The surface covered by the nanobody lay across two helices of an RRM domain-containing protein and extended onto a neighbouring strand and loop. Every structure and binding outcome described here was predicted by computation, not measured.

Target sequence: LASTIVQVTNLSSAVSSEQMRTLFAFLGDIEELRLYPPDNTPLSFSSKVCYVKYREPSSVGVAQHLTNTVFIDRALIVVPCFLQPTVL

Starting nanobody: QVQLVESGGGLVQAGGSLKVSCAASGRTISNYLVAWFRQAPGKEREFVSGILGSGGTKYADSVKGRFTISRDNTKNTVSLQMDSLKPEDTAVYYCAATKRLGTSWRRPSGYDYWGQGTQVTVSS

Residues were numbered sequentially along each chain, without an antibody numbering scheme, and all substitutions were in the nanobody. The starting design, which could not be placed reliably on the target, served as the first lead.

G50P + S104E, in CDR2 and CDR3 respectively, was expected to be a weaker binder than the start. Proline restricts the backbone and glutamate adds a negative charge, but neither design had a dependable pose from which to read their effects.

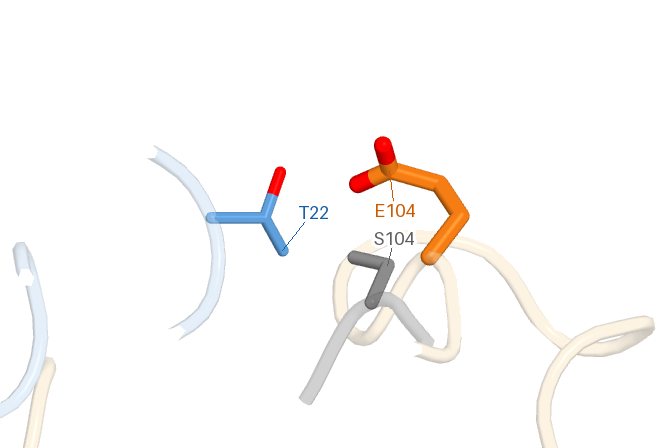
S104E near target Thr22, with the old side chain in gray, the new one in orange and target residues in blue. Here and below, any dashes link polar atoms that lie close in one sampled model; some don't hold up in repeat predictions, and the text doesn't count them.

With G50E + L52V, both in CDR2, the modelled interface deteriorated. The pair added an acid and shortened a hydrophobic side chain. The binding mode remained uncertain, so no contact could explain the decline.

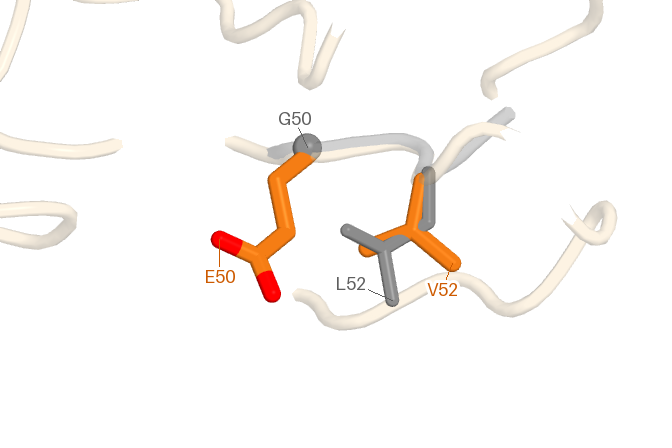
L52V and G50E, with the old binder overlaid on the new pose and no target residue close enough to draw.

S54L + L101I was expected to hurt. It made CDR2 more hydrophobic and moved a side-chain branch closer to the CDR3 backbone, again without yielding a trustworthy pose. The start remained the current lead.

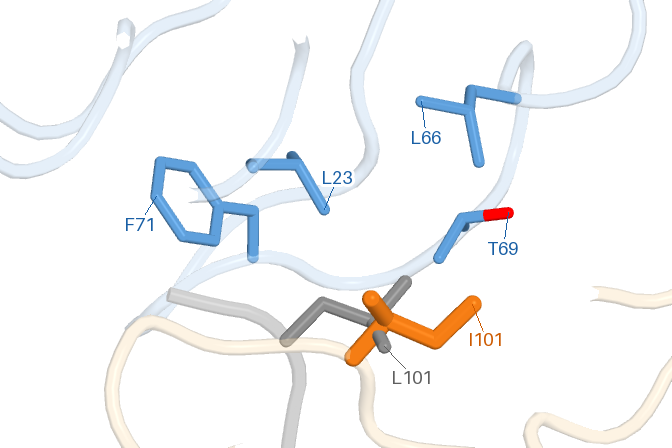
L101I with target Leu23, Leu66, Thr69 and Phe71.

G56A + K99R was expected to be a much stronger binder and became the current lead. A defined pose emerged, with Ala56 in CDR2 lightly touching target Phe26, Leu27 and Val62, whereas Arg99 in CDR3 made no lasting target contact. Alanine may have steadied the loop while fitting against this nonpolar patch, although an indirect contribution from arginine could not be excluded. In this pose, binder Leu33, Leu52 and Trp105 all lay against target Phe26.

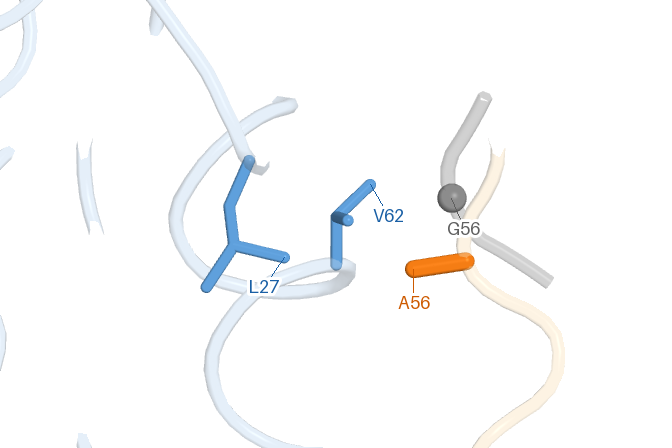
G56A with target Leu27 and Val62.

The modelled interface deteriorated sharply with L52K + L101I. In the current lead, Leu52 rested on target Phe26 and Leu101 on target Leu23 and Phe71; the variant had no reliable pose. A charge at one hydrophobic contact and altered branching at the other were both plausible causes.

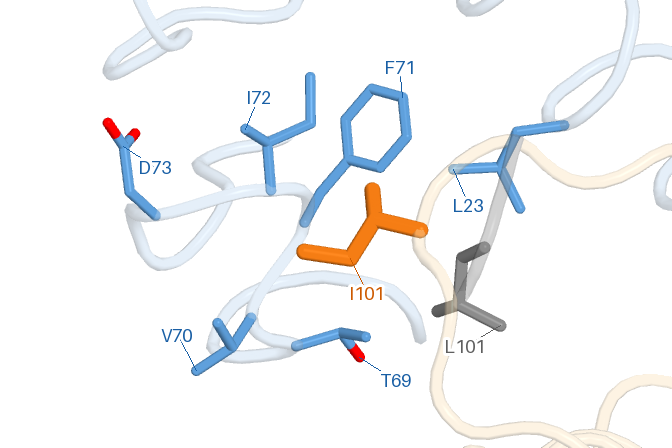
L101I, overlaid on the lead's pose, with target Leu23, Thr69, Val70 and Phe71.

S54I + R100Y was expected to hurt considerably. Ile54 kept serine's contact with target His65 and added Leu66, while position 100 in CDR3 made no stable contact as either arginine or tyrosine. Binder Lys58 gained a hydrogen bond to the backbone of target Ala25, and binder Leu101 lost target Phe71. These mixed changes did not explain so large a decline.

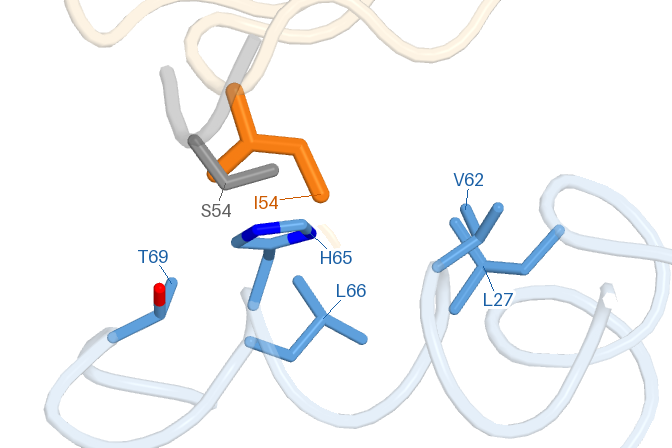
S54I with target Val62, His65 and Leu66.

For L52I + L101F, the expectation was a far weaker binder. The leucines had packed against target Phe26 and against Leu23 and Phe71, respectively, and their replacement left the pose unresolved. Both new residues were hydrophobic, which suggested that shape mattered at one or both sites.

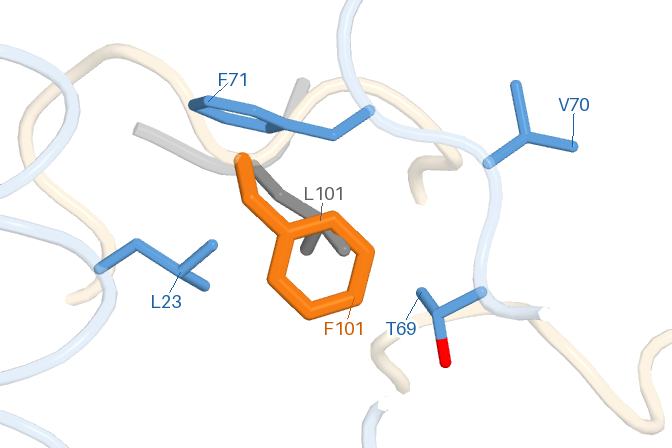
L101F with target Leu23, Thr69, Val70 and Phe71.

S54K + T57M, both in CDR2, made the modelled interface deteriorate. Lys54 lay against target His65 as serine had, and Met57 only grazed target Phe26, like the threonine before it. Binder Leu52 gained contact with target Leu66. The longer side chains found no new partners themselves, but the contacts gave no clear reason for the setback.

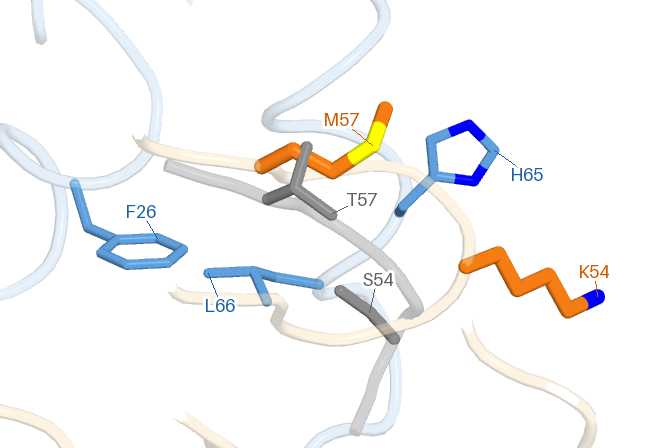
S54K and T57M with target Phe26, His65 and Leu66.

L33F + S54P was expected to hurt badly. Leu33 in CDR1 had packed against target Phe26 and Ser54 against target His65, but the variant could not be positioned with confidence. The larger ring may have crowded Phe26, or proline may have distorted CDR2.

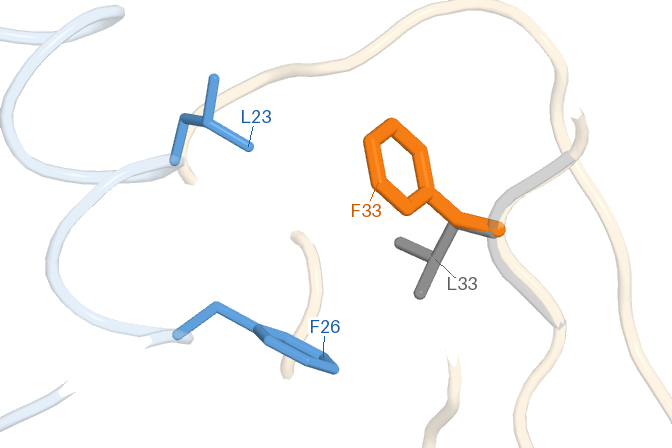
L33F, overlaid on the lead's pose, with target Leu23 and Phe26.

L33M + A56L was also expected to be a much weaker binder, and it lacked a dependable pose. A more flexible chain replaced Leu33 at target Phe26, while leucine added bulk where Ala56 had just reached target Phe26, Leu27 and Val62. That space may have had room for little more than a methyl group.

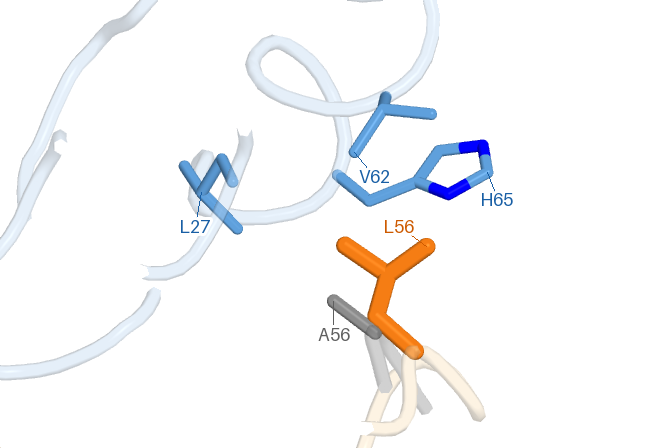
A56L with target Leu27, Val62 and His65.

After S54G + A56G, the modelled interface deteriorated markedly and the pose became uncertain. The glycines removed the side chains that had met target His65 and the patch around Val62, and probably loosened CDR2. Arg99 was still present, so it was not sufficient to hold the pose in this background.

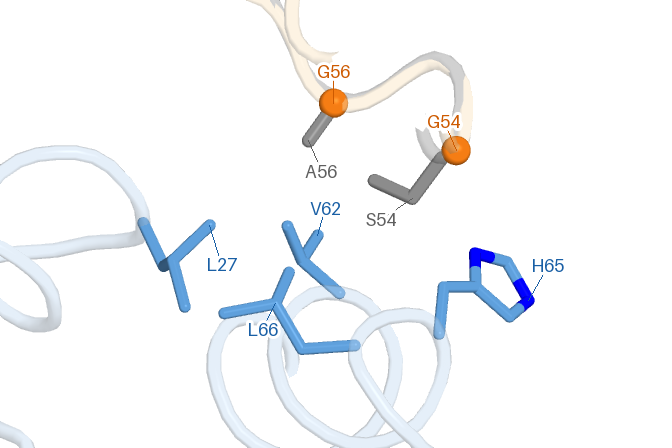
S54G and A56G, overlaid on the lead's pose, with target Leu27, Val62, His65 and Leu66.

I51L + W105S was expected to hurt severely, leaving no credible pose. Ile51 in CDR2 had only brushed target Phe26, whereas Trp105 in CDR3 had packed against target Thr22 and Phe26 and hydrogen-bonded to the Thr22 backbone. Serine could not replace that broad ring, making the tryptophan's removal the likelier cause, though it was not tested alone.

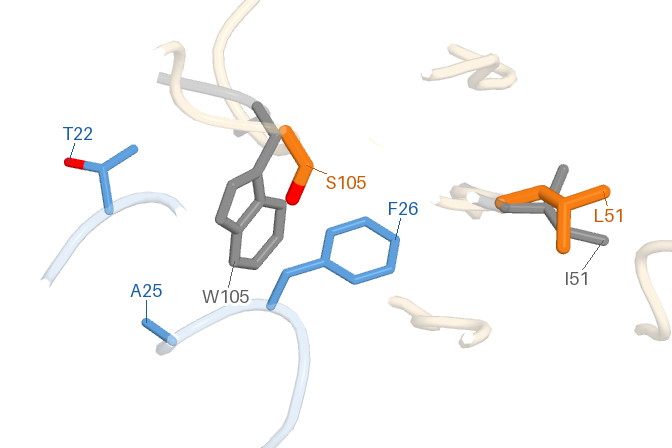
W105S and I51L, overlaid on the lead's pose, with target Thr22, Ala25 and Phe26.

With R100Y + S104D, the modelled interface improved, and this variant became the current lead. Where arginine had found no steady partner, Tyr100 hydrogen-bonded to target Gln19 and packed against Ile72, a pairing suited to a ring with a polar tip. Asp104 sat against target Thr22, which serine had only skimmed. Binder Lys58 gained its bond to the target Ala25 backbone, although binder Leu101 loosened from target Leu23 and Phe71. Since R100Y had fared poorly alongside S54I, its effect appeared to depend on context.

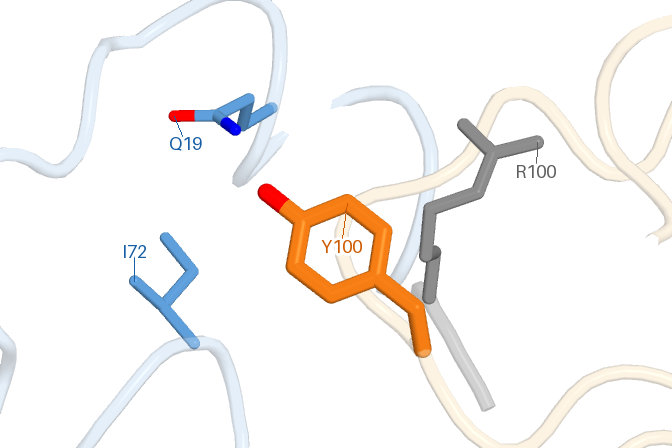
R100Y with target Gln19 and Ile72.

S54E + K58M was expected to be a far weaker binder than this new lead, and its pose was undetermined. Ser54 had contacted target His65, while Lys58 in CDR2 had both rested on target Phe26 and bonded to the Ala25 backbone. Methionine retained a long nonpolar chain but lacked the amino group, and the new acid at position 54 may have been unfavorable too.

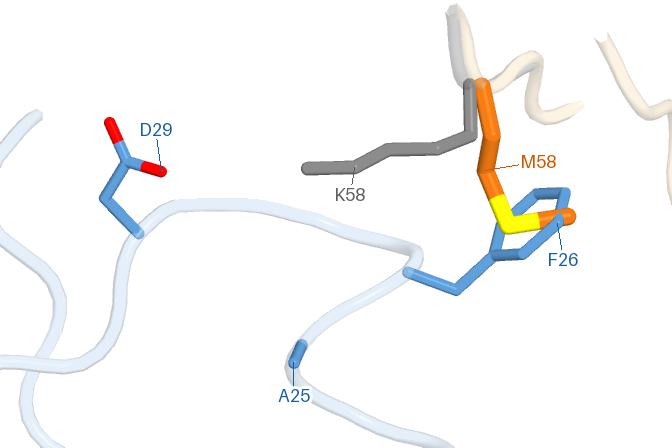
K58M, overlaid on the lead's pose, with target Ala25, Phe26 and Asp29.

A56N + D104G made the modelled interface deteriorate steeply, with no secure placement on the target. Asparagine put a larger, polar group where alanine had faced target Phe26, Leu27 and Val62, and glycine removed the side chain that had met target Thr22. Either could have been responsible.

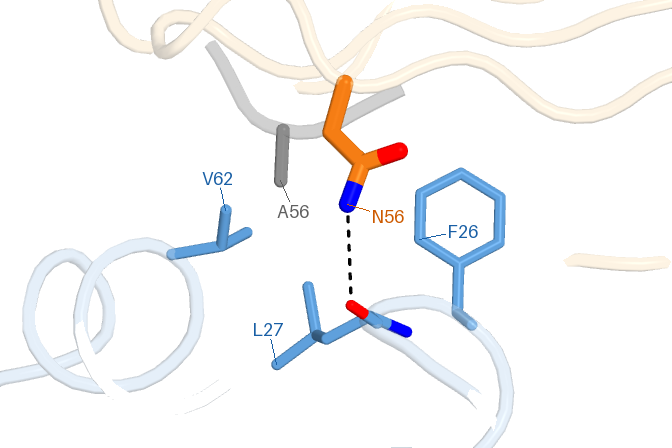
A56N with target Phe26, Leu27 and Val62.

The CDR3 pair L101M + R106N was expected to hurt greatly. Leu101 had only glancing contacts with target Leu23, Thr69, Val70 and Phe71, and Arg106 with target Thr22, yet the variant had no convincing pose. Such light contacts hardly explained the result; one or both residues may have supported the loop's shape.

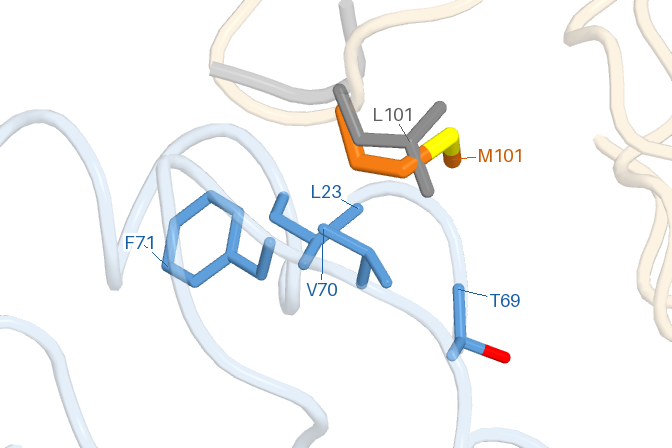
L101M, overlaid on the lead's pose, with target Leu23, Thr69, Val70 and Phe71.

G50D + A56R was expected to be a much weaker binder, again without a settled pose. Gly50 and Ala56 had both lain just within reach of target Phe26, with alanine also near Leu27 and Val62. Larger, charged side chains were probably hard to fit and costly to bury there.

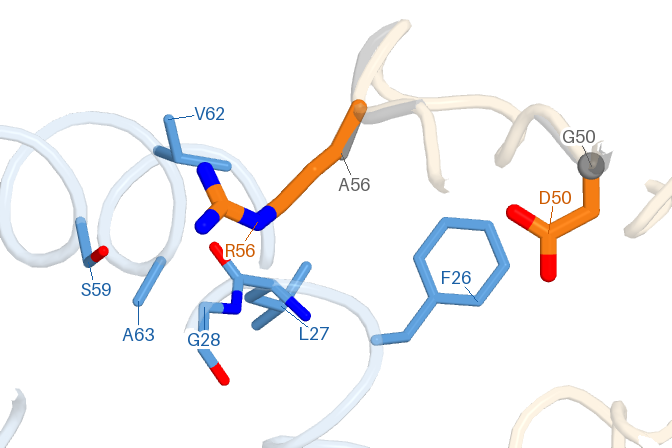
A56R and G50D, overlaid on the lead's pose, with target Phe26, Leu27 and Val62.

S54I + T103G was expected to help and was carried forward as the current lead. Ile54 extended serine's contact with target His65 to the hydrophobic Leu66, while Gly103 in CDR3, like threonine, only brushed target Thr22. Binder Leu101 settled back against target Leu23, and the backbone of binder Gly102 hydrogen-bonded to target Gln19. Glycine may have let the loop adjust. Ile54 had made the same contacts in the much poorer S54I + R100Y variant, so those alone did not account for the gain.

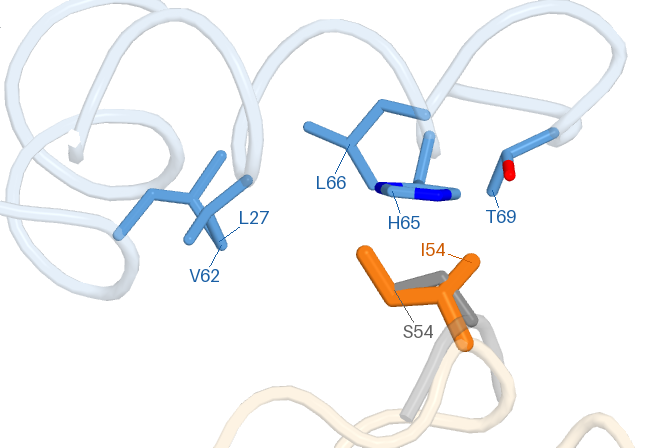
S54I with target Val62, His65 and Leu66.

With L52P + Y100R, the modelled interface deteriorated drastically and the pose was no longer reliable. Leu52 had packed against target Phe26 and Tyr100 against target Ile72. Proline probably disturbed the CDR2 backbone, and arginine had not engaged the target stably at position 100 in the earlier lead.

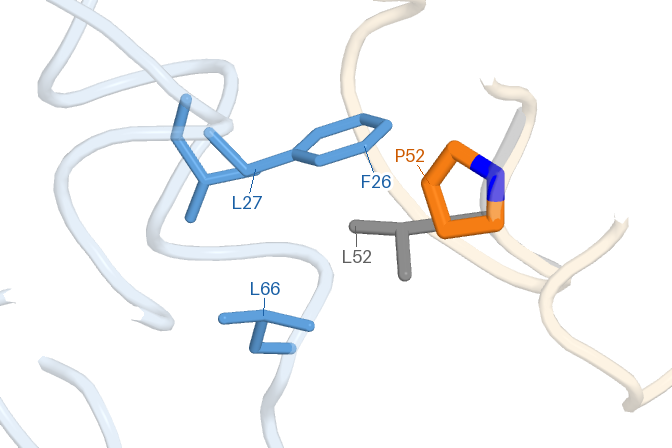
L52P, overlaid on the lead's pose, with target Phe26, Leu27 and Leu66.

The best design overall carried S54I + G56A + K99R + R100Y + T103G + S104D. It had a confidently modelled interface and was expected to be a far stronger binder than the start.

Final nanobody: QVQLVESGGGLVQAGGSLKVSCAASGRTISNYLVAWFRQAPGKEREFVSGILGIGATKYADSVKGRFTISRDNTKNTVSLQMDSLKPEDTAVYYCAATRYLGGDWRRPSGYDYWGQGTQVTVSS

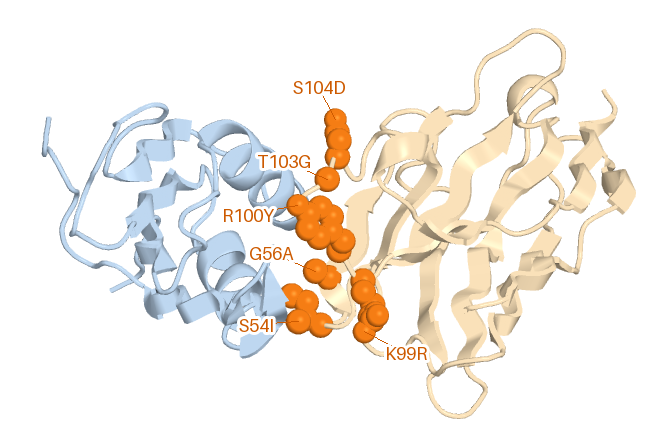
The whole final complex, with the target in pale blue, the binder in pale orange and side chains that differ from the start as orange spheres.

The predictions favored a binder that surrounded target Phe26 with Leu33, Leu52, Lys58 and Trp105. The leucines supplied nonpolar packing, while lysine and tryptophan combined packing with hydrogen bonds to the target backbone at Ala25 and Thr22, respectively. Around this centre, they favored isoleucine at binder position 54 against target His65 and Leu66, and a small, nonpolar alanine at 56. In CDR3, the preferred arrangement placed Tyr100 on target Ile72, Leu101 on Leu23, the Gly102 backbone at Gln19 and Asp104 on Thr22, with glycine at 103.

The changes to avoid, as modelled, were charges or prolines at binder positions 50, 52 and 54, glycine or bulk at 56, and loss of Lys58 or Trp105. Even hydrophobic replacements for Leu33, Leu52 and Leu101 appeared only in variants expected to be weaker binders. Because substitutions always came in pairs, these preferences were inferred from combinations, and the predictions supported the final set together more firmly than any single member.